# Designing a minibinder against a VRR-NUC domain-containing protein

The target is a VRR-NUC domain-containing protein, with this sequence: MQRENDIERYLVKQMKDLGALCLKWTSPGTRGVPDRIVIYANHVYFVELKAPGKKPRADQVLMIEKIKDRGGEVFVISTKEEVKRFVDNLEDDREEADREYYDWIDERDQDEWFADEED

The starting minibinder: SRLRWAIFRALKKMAEKGDRIAAVLLRQLLEAPEEEVRQWASPGAEYIIEHGGEEPARDIRELLAQ

Predicted structure:
């Protein structure tokens, strides 16, 4: 039986192998934030981790819904198989992200904050 | 860079509703152990303050002043 800590270690390993950042989210003054912030290519994802068979608490559900209402991508993950599907989603998203990034490069020269970026 | 744009995009999307979740996310990113994340969280917030409208700018400034 997989434990939440086992699943989290697997997620962190998979993100490292993918080249994604996987930040811990701890905001002590705000209840129910997801456990992890994942940054891959040009997207940000939020991950709530649970032991198999467990569901998010009520405060976590409210926060997840709030984030989703604001366009955030939130995943609740409780198995290693779900981690693998999350990786597949990130890889699928990367093709669209590449197109979005090149569109942004064409526009950035008109924006003072980005105009001096040398990629 | 992709990191710079990812941070900017996430903060902008969260700030469009004018609530404190964007500021909470910003604070977390400013405290990240990765220097590159910290490096781009503050400029992204400053851009939104300058160009994102009065309500998002006020909310971000208020949270950062705590």

All structures and outcomes here are model predictions, and experiments might show something different.

## 1. W5T and R9E

Q: In the binder's first helix, Trp5 rests on target Asn42 and Trp104, while Arg9 hydrogen-bonds to target His43 and forms a salt bridge with Glu100. What do W5T and R9E do together?

A: The variant ranks higher and becomes the current lead. Thr5 touches only Asn42, and Glu9 has no lasting partner. These lost contacts do not explain the gain, and neither mutation can be credited separately.

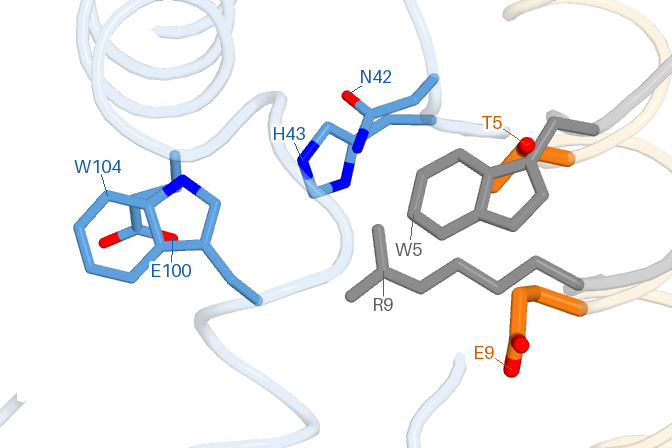
W5T and R9E near target Asn42, His43, Glu100 and Trp104, with old side chains gray, new ones orange and target residues blue. The close-ups each come from a single predicted structure, whose polar contacts are dashed; only those that persist from model to model count as bonds in the text.

## 2. Q28K

Q: Binder Gln28, in the second helix, hydrogen-bonds to the target backbone at Lys24 and Thr26 and lies against Trp25 and Ile37. How does Q28K fare?

A: It is far inferior by the score. The binder sits differently, with Lys28 bonding to the backbone of target Asn42. Glutamine's amide both donates and accepts hydrogen bonds, whereas lysine's amine only donates, so it probably cannot reproduce the original pairing.

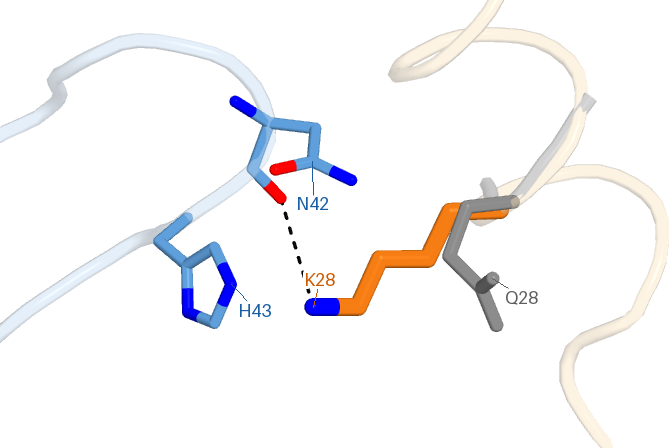
Q28K with target Asn42 and His43.

## 3. G53P

Q: Gly53 lies in a binder loop and makes no steady contact with the target. What happens with G53P?

A: It is predicted to be beneficial and joins the current lead. Pro53 also stays off the target. Elsewhere, binder Ile7 now meets target Ile39 and binder Ala32 meets Leu23, while Thr5 leaves Asn42. Proline may stiffen the loop and indirectly adjust the fit.

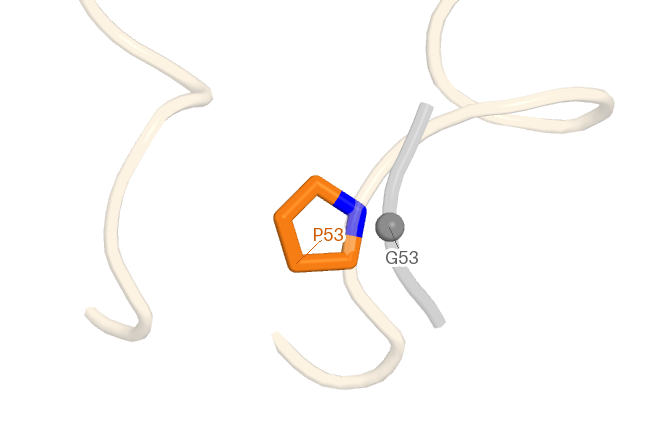
G53P, with no target residue close enough to draw.

## 4. E16Q and L25K

Q: Binder Glu16, in the first helix, grazes target Arg70, and Leu25, in the second, nestles against target Trp25, Ile37 and Phe46. What follows from E16Q with L25K?

A: The pair is predicted to weaken binding greatly, and no reliable complex emerges. A charge pushed into that hydrophobic patch is the likelier cause, though neither mutation is tested alone.

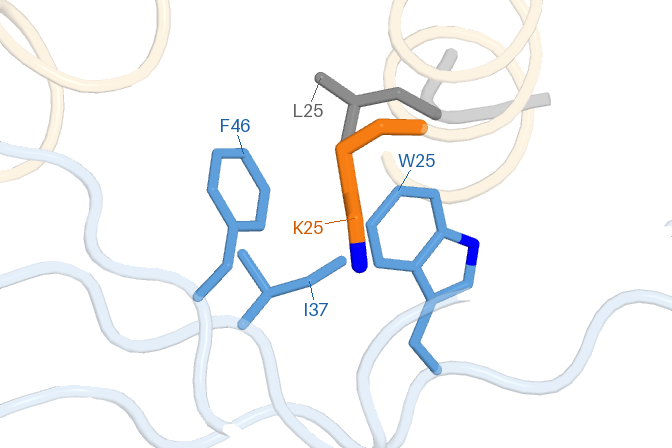
L25K with target Trp25, Ile37 and Phe46.

## 5. D19V

Q: Asp19, in the loop between the binder's first two helices, forms a salt bridge with target Arg70. What is the effect of D19V?

A: The variant ranks far lower, with its placement uncertain. Valine has no charge to offer Arg70, and its branching may also suit the loop poorly.

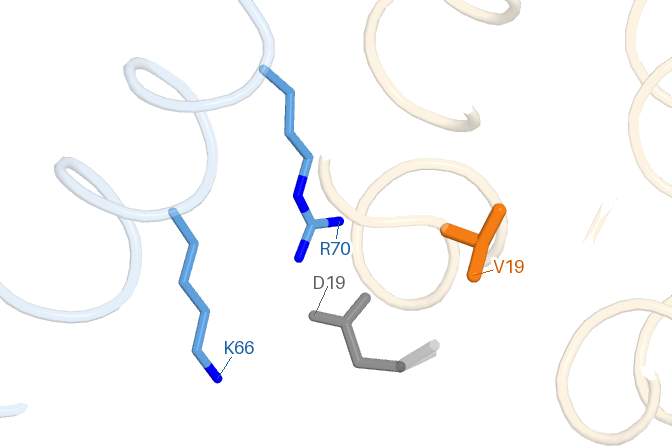
D19V with target Lys66 and Arg70.

## 6. A6E and E34Q

Q: Binder Ala6, in the first helix, sits against target Asn42 and His43, and Glu34, in a loop, leans on target Leu21. How do A6E and E34Q compare with the current lead?

A: They are predicted to impair binding severely, leaving no trustworthy pose. Glutamate may be too large for alanine's space, although E34Q could contribute.

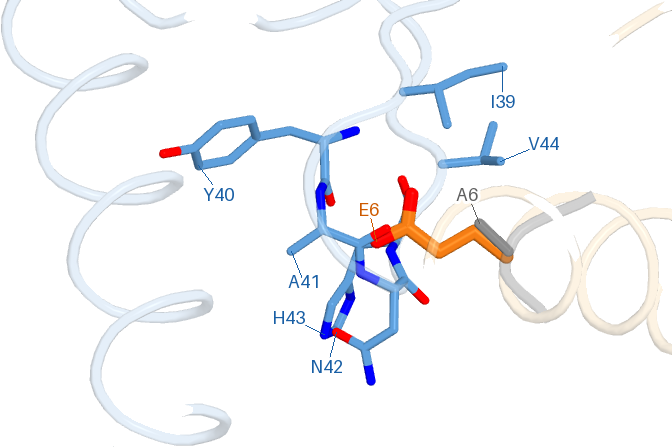
A6E beside the target stretch from Ile39 to Val44.

## 7. R2K and Q28Y

Q: Arg2, at the start of the binder's first helix, touches target Ala41 and Asn42 and pairs with Asp98. Binder Gln28 bonds to the target backbone around Trp25. What about R2K with Q28Y?

A: This combination is predicted to be strongly deleterious, and the binder finds no clear position. Lysine keeps Arg2's charge, while bulky tyrosine removes Gln28's amide. As with Q28K, losing that amide is a plausible cause, but R2K is not cleared.

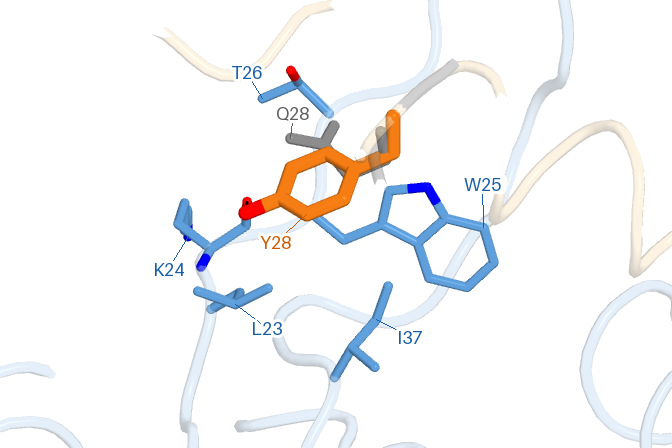
Q28Y with target Leu23, Lys24, Trp25, Thr26 and Ile37.

## 8. D19N

Q: D19N replaces the binder's salt-bridge partner for target Arg70 with an amide of nearly the same shape. How does it rank?

A: It ranks much lower and gives no dependable pose. With shape preserved, the missing negative charge is the likely reason.

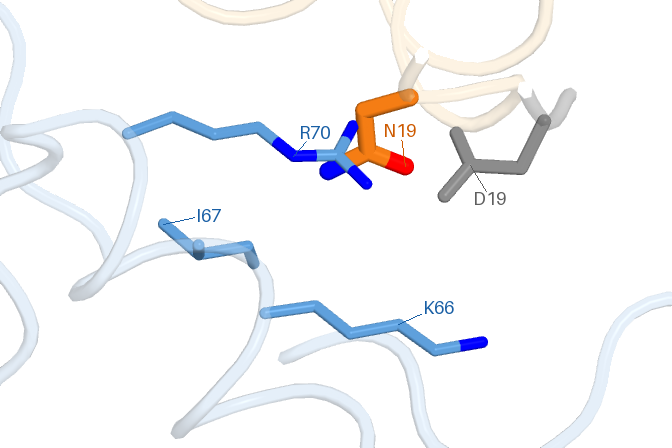
D19N with target Lys66, Ile67 and Arg70.

## 9. M14Y and D19Y

Q: Binder Met14, in the first helix, contacts target Ile67 and Arg70, and its backbone hydrogen-bonds to Arg70, which is also binder Asp19's partner. What do M14Y and D19Y bring?

A: The variant is markedly inferior by the score, and its docking is unresolved. The rings may crowd this target helix, and Tyr19 cannot form the salt bridge.

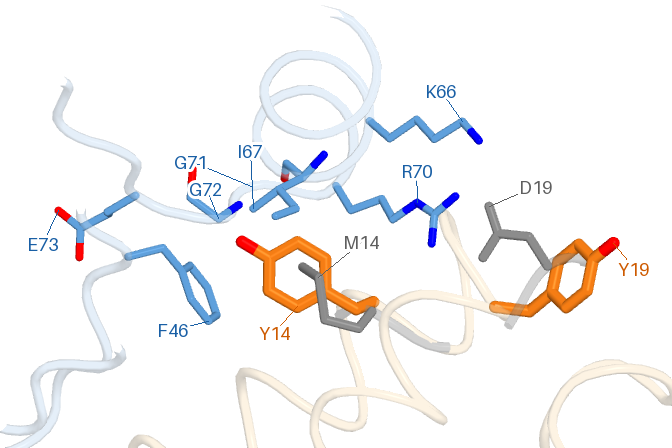
M14Y and D19Y near target Phe46, Lys66, Ile67 and Arg70.

## 10. D19E and A32E

Q: Binder Asp19 pairs with target Arg70, and Ala32, in a binder loop, touches target Leu23. What comes of D19E plus A32E?

A: Binding is predicted to weaken sharply, with no convincing arrangement of the two proteins. Glu19 keeps the charge but may be too long, or Glu32 may be unwelcome beside a leucine. This variant cannot separate the two.

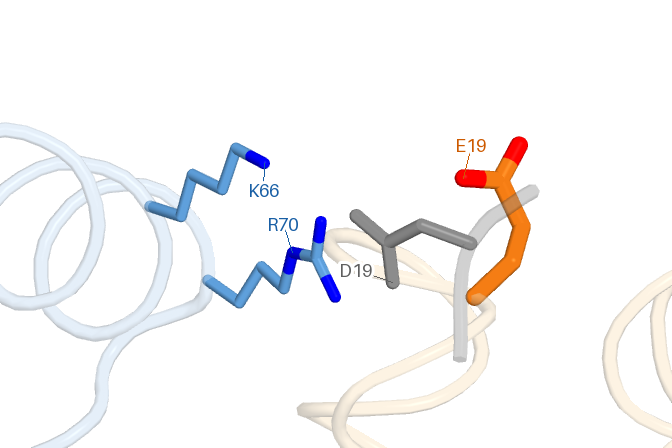
D19E with target Lys66 and Arg70.

## 11. A10V and I60V

Q: Binder Ala10, in the first helix, touches target Val44, while Ile60, in the fourth, has no steady target contact. Where do A10V and I60V leave the design?

A: The variant is superior by the score, so both mutations enter the current lead. Val10 reaches target Phe46 as well as Val44, Val60 stays off the target, and binder Ala32 loses Leu23. Fuller packing against the hydrophobic strand plausibly helps, though A10V is not isolated.

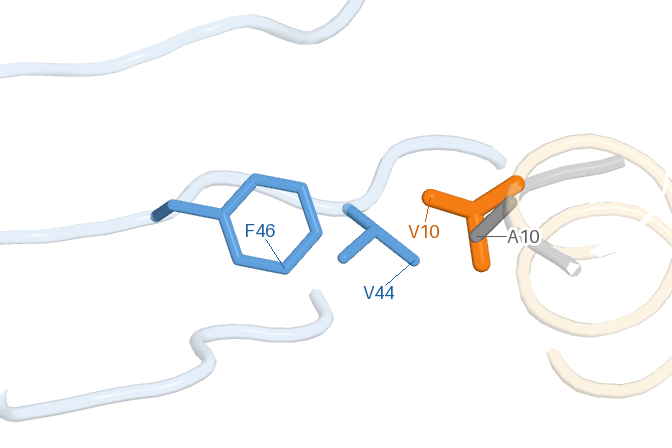
A10V with target Val44 and Phe46.

## 12. D19T and E34D

Q: Binder Asp19 holds target Arg70, and binder Glu34 rests on target Leu21. What results from D19T and E34D?

A: They are predicted to be highly deleterious. Thr19 only brushes Arg70, and the shorter Asp34 hardly reaches Leu21. Binder Ile21 also loses target Trp25, though Leu25 picks up Ile37. The missing salt bridge may be enough to explain the drop.

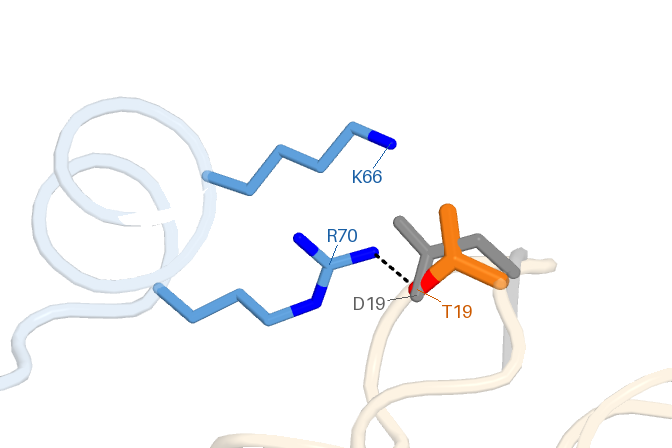
D19T with target Lys66 and Arg70.

## 13. D19Y

Q: What does D19Y do alone, placing an aromatic ring where the binder's aspartate meets target Arg70?

A: It is predicted to impair binding greatly, and no reliable pose forms. Tyrosine can stack against arginine, but here that apparently cannot replace a charge pair. M14Y may therefore have had little part in the earlier result.

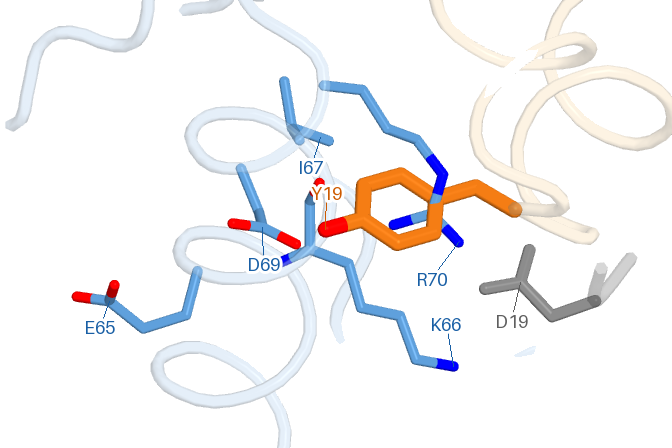
D19Y with target Glu65, Lys66, Ile67, Asp69 and Arg70.

## 14. A6G and E34N

Q: Binder Ala6 fits against target Asn42 and His43, and binder Glu34 against target Leu21. How do the smaller residues of A6G and E34N perform?

A: The variant ranks far below the current lead. Gly6 merely skims target Asn42 and Val44, Asn34 skims Leu21 and Leu23, and binder Ile21 loses target Trp25. Both mutations probably loosen the packing, and glycine may also destabilize the helix.

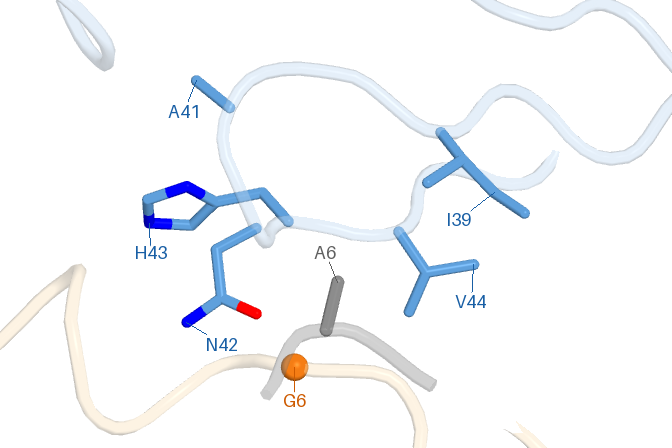
A6G with target Ile39, Ala41, Asn42, His43 and Val44.

## 15. V24T

Q: Binder Val24, in the second helix, lies against target Trp25 and Thr30. What does V24T change?

A: It is predicted to be neutral and is not carried forward. Thr24 keeps contact with Trp25 and hydrogen-bonds to it and to target Ser27. Among other shifts, binder Lys17 loses its salt bridge to target Asp69, and binder Ile21 leaves Trp25 and Arg70. Gains and losses seem to cancel.

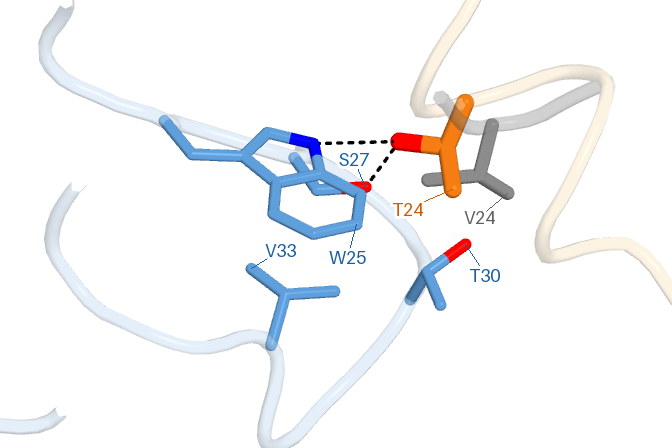
V24T with target Trp25, Ser27, Thr30 and Val33.

## 16. R2M and V37T

Q: Binder Arg2 touches target Ala41 and Asn42 and pairs with Asp98, but sits near the like-charged Arg94. Val37, in the binder's third helix, lightly touches target Leu21 and Leu23. What is the outcome of R2M with V37T?

A: The pair is predicted to weaken binding substantially, and the pose is uncertain. Losing the Asp98 salt bridge may outweigh any relief from repulsion, though a polar Thr37 near the leucines could also hurt.

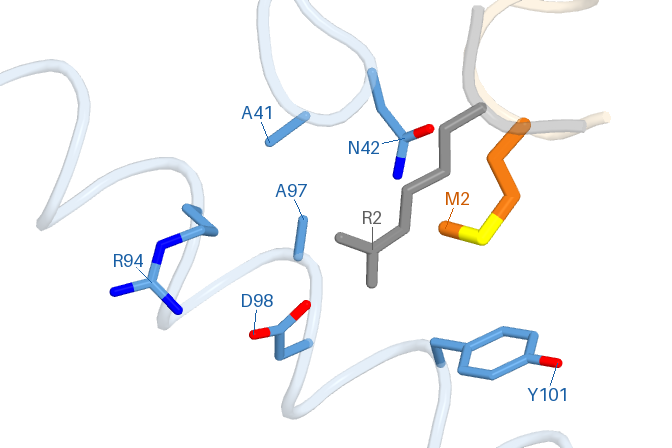
R2M with target Ala41, Asn42, Arg94, Ala97, Asp98 and Tyr101.

## What the predictions favor

The best design comes from variant 11 and carries W5T, R9E, A10V, G53P and I60V. It ranks far higher than the start, and its interface is predicted with confidence.

Its sequence: SRLRTAIFEVLKKMAEKGDRIAAVLLRQLLEAPEEEVRQWASPGAEYIIEHGPEEPARDVRELLAQ

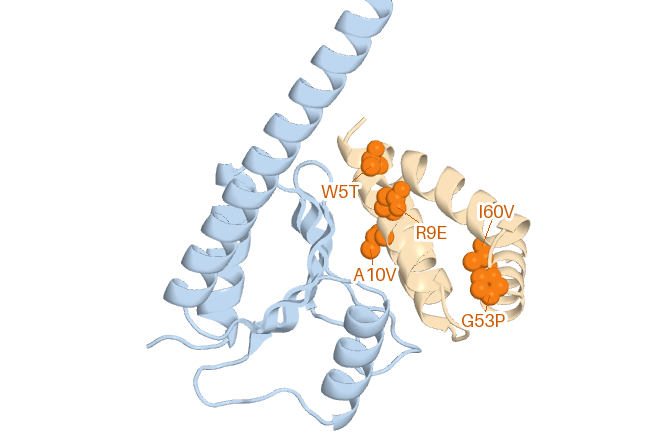
The final complex, with the target pale blue, the binder pale orange and the mutated side chains as orange spheres.

The predictions favor a binder whose first two helices present hydrophobic side chains. Binder Leu3 and Ile7 cover target Ile39, Val10 covers Val44 and Phe46, Met14 meets Ile67, and Ile21 and Leu25 meet Trp25. Position 24 accepts either valine or threonine.

The clearest polar preferences are binder Asp19, for its salt bridge to target Arg70, and Gln28, for its bonds to the target backbone at Lys24 and Thr26. Every replacement tried at either position ranks far lower, including single mutations. Keeping binder Arg2 opposite target Asp98, Ala6 against Asn42 and His43, and Glu34 on Leu21 also looks prudent, though that evidence comes only from paired mutations.

Away from the interface, proline is favored at binder position 53. The changes to avoid are removing the charge at 19 or the amide at 28 and, less certainly, placing charges against the target's hydrophobic surface or shrinking side chains that already fit.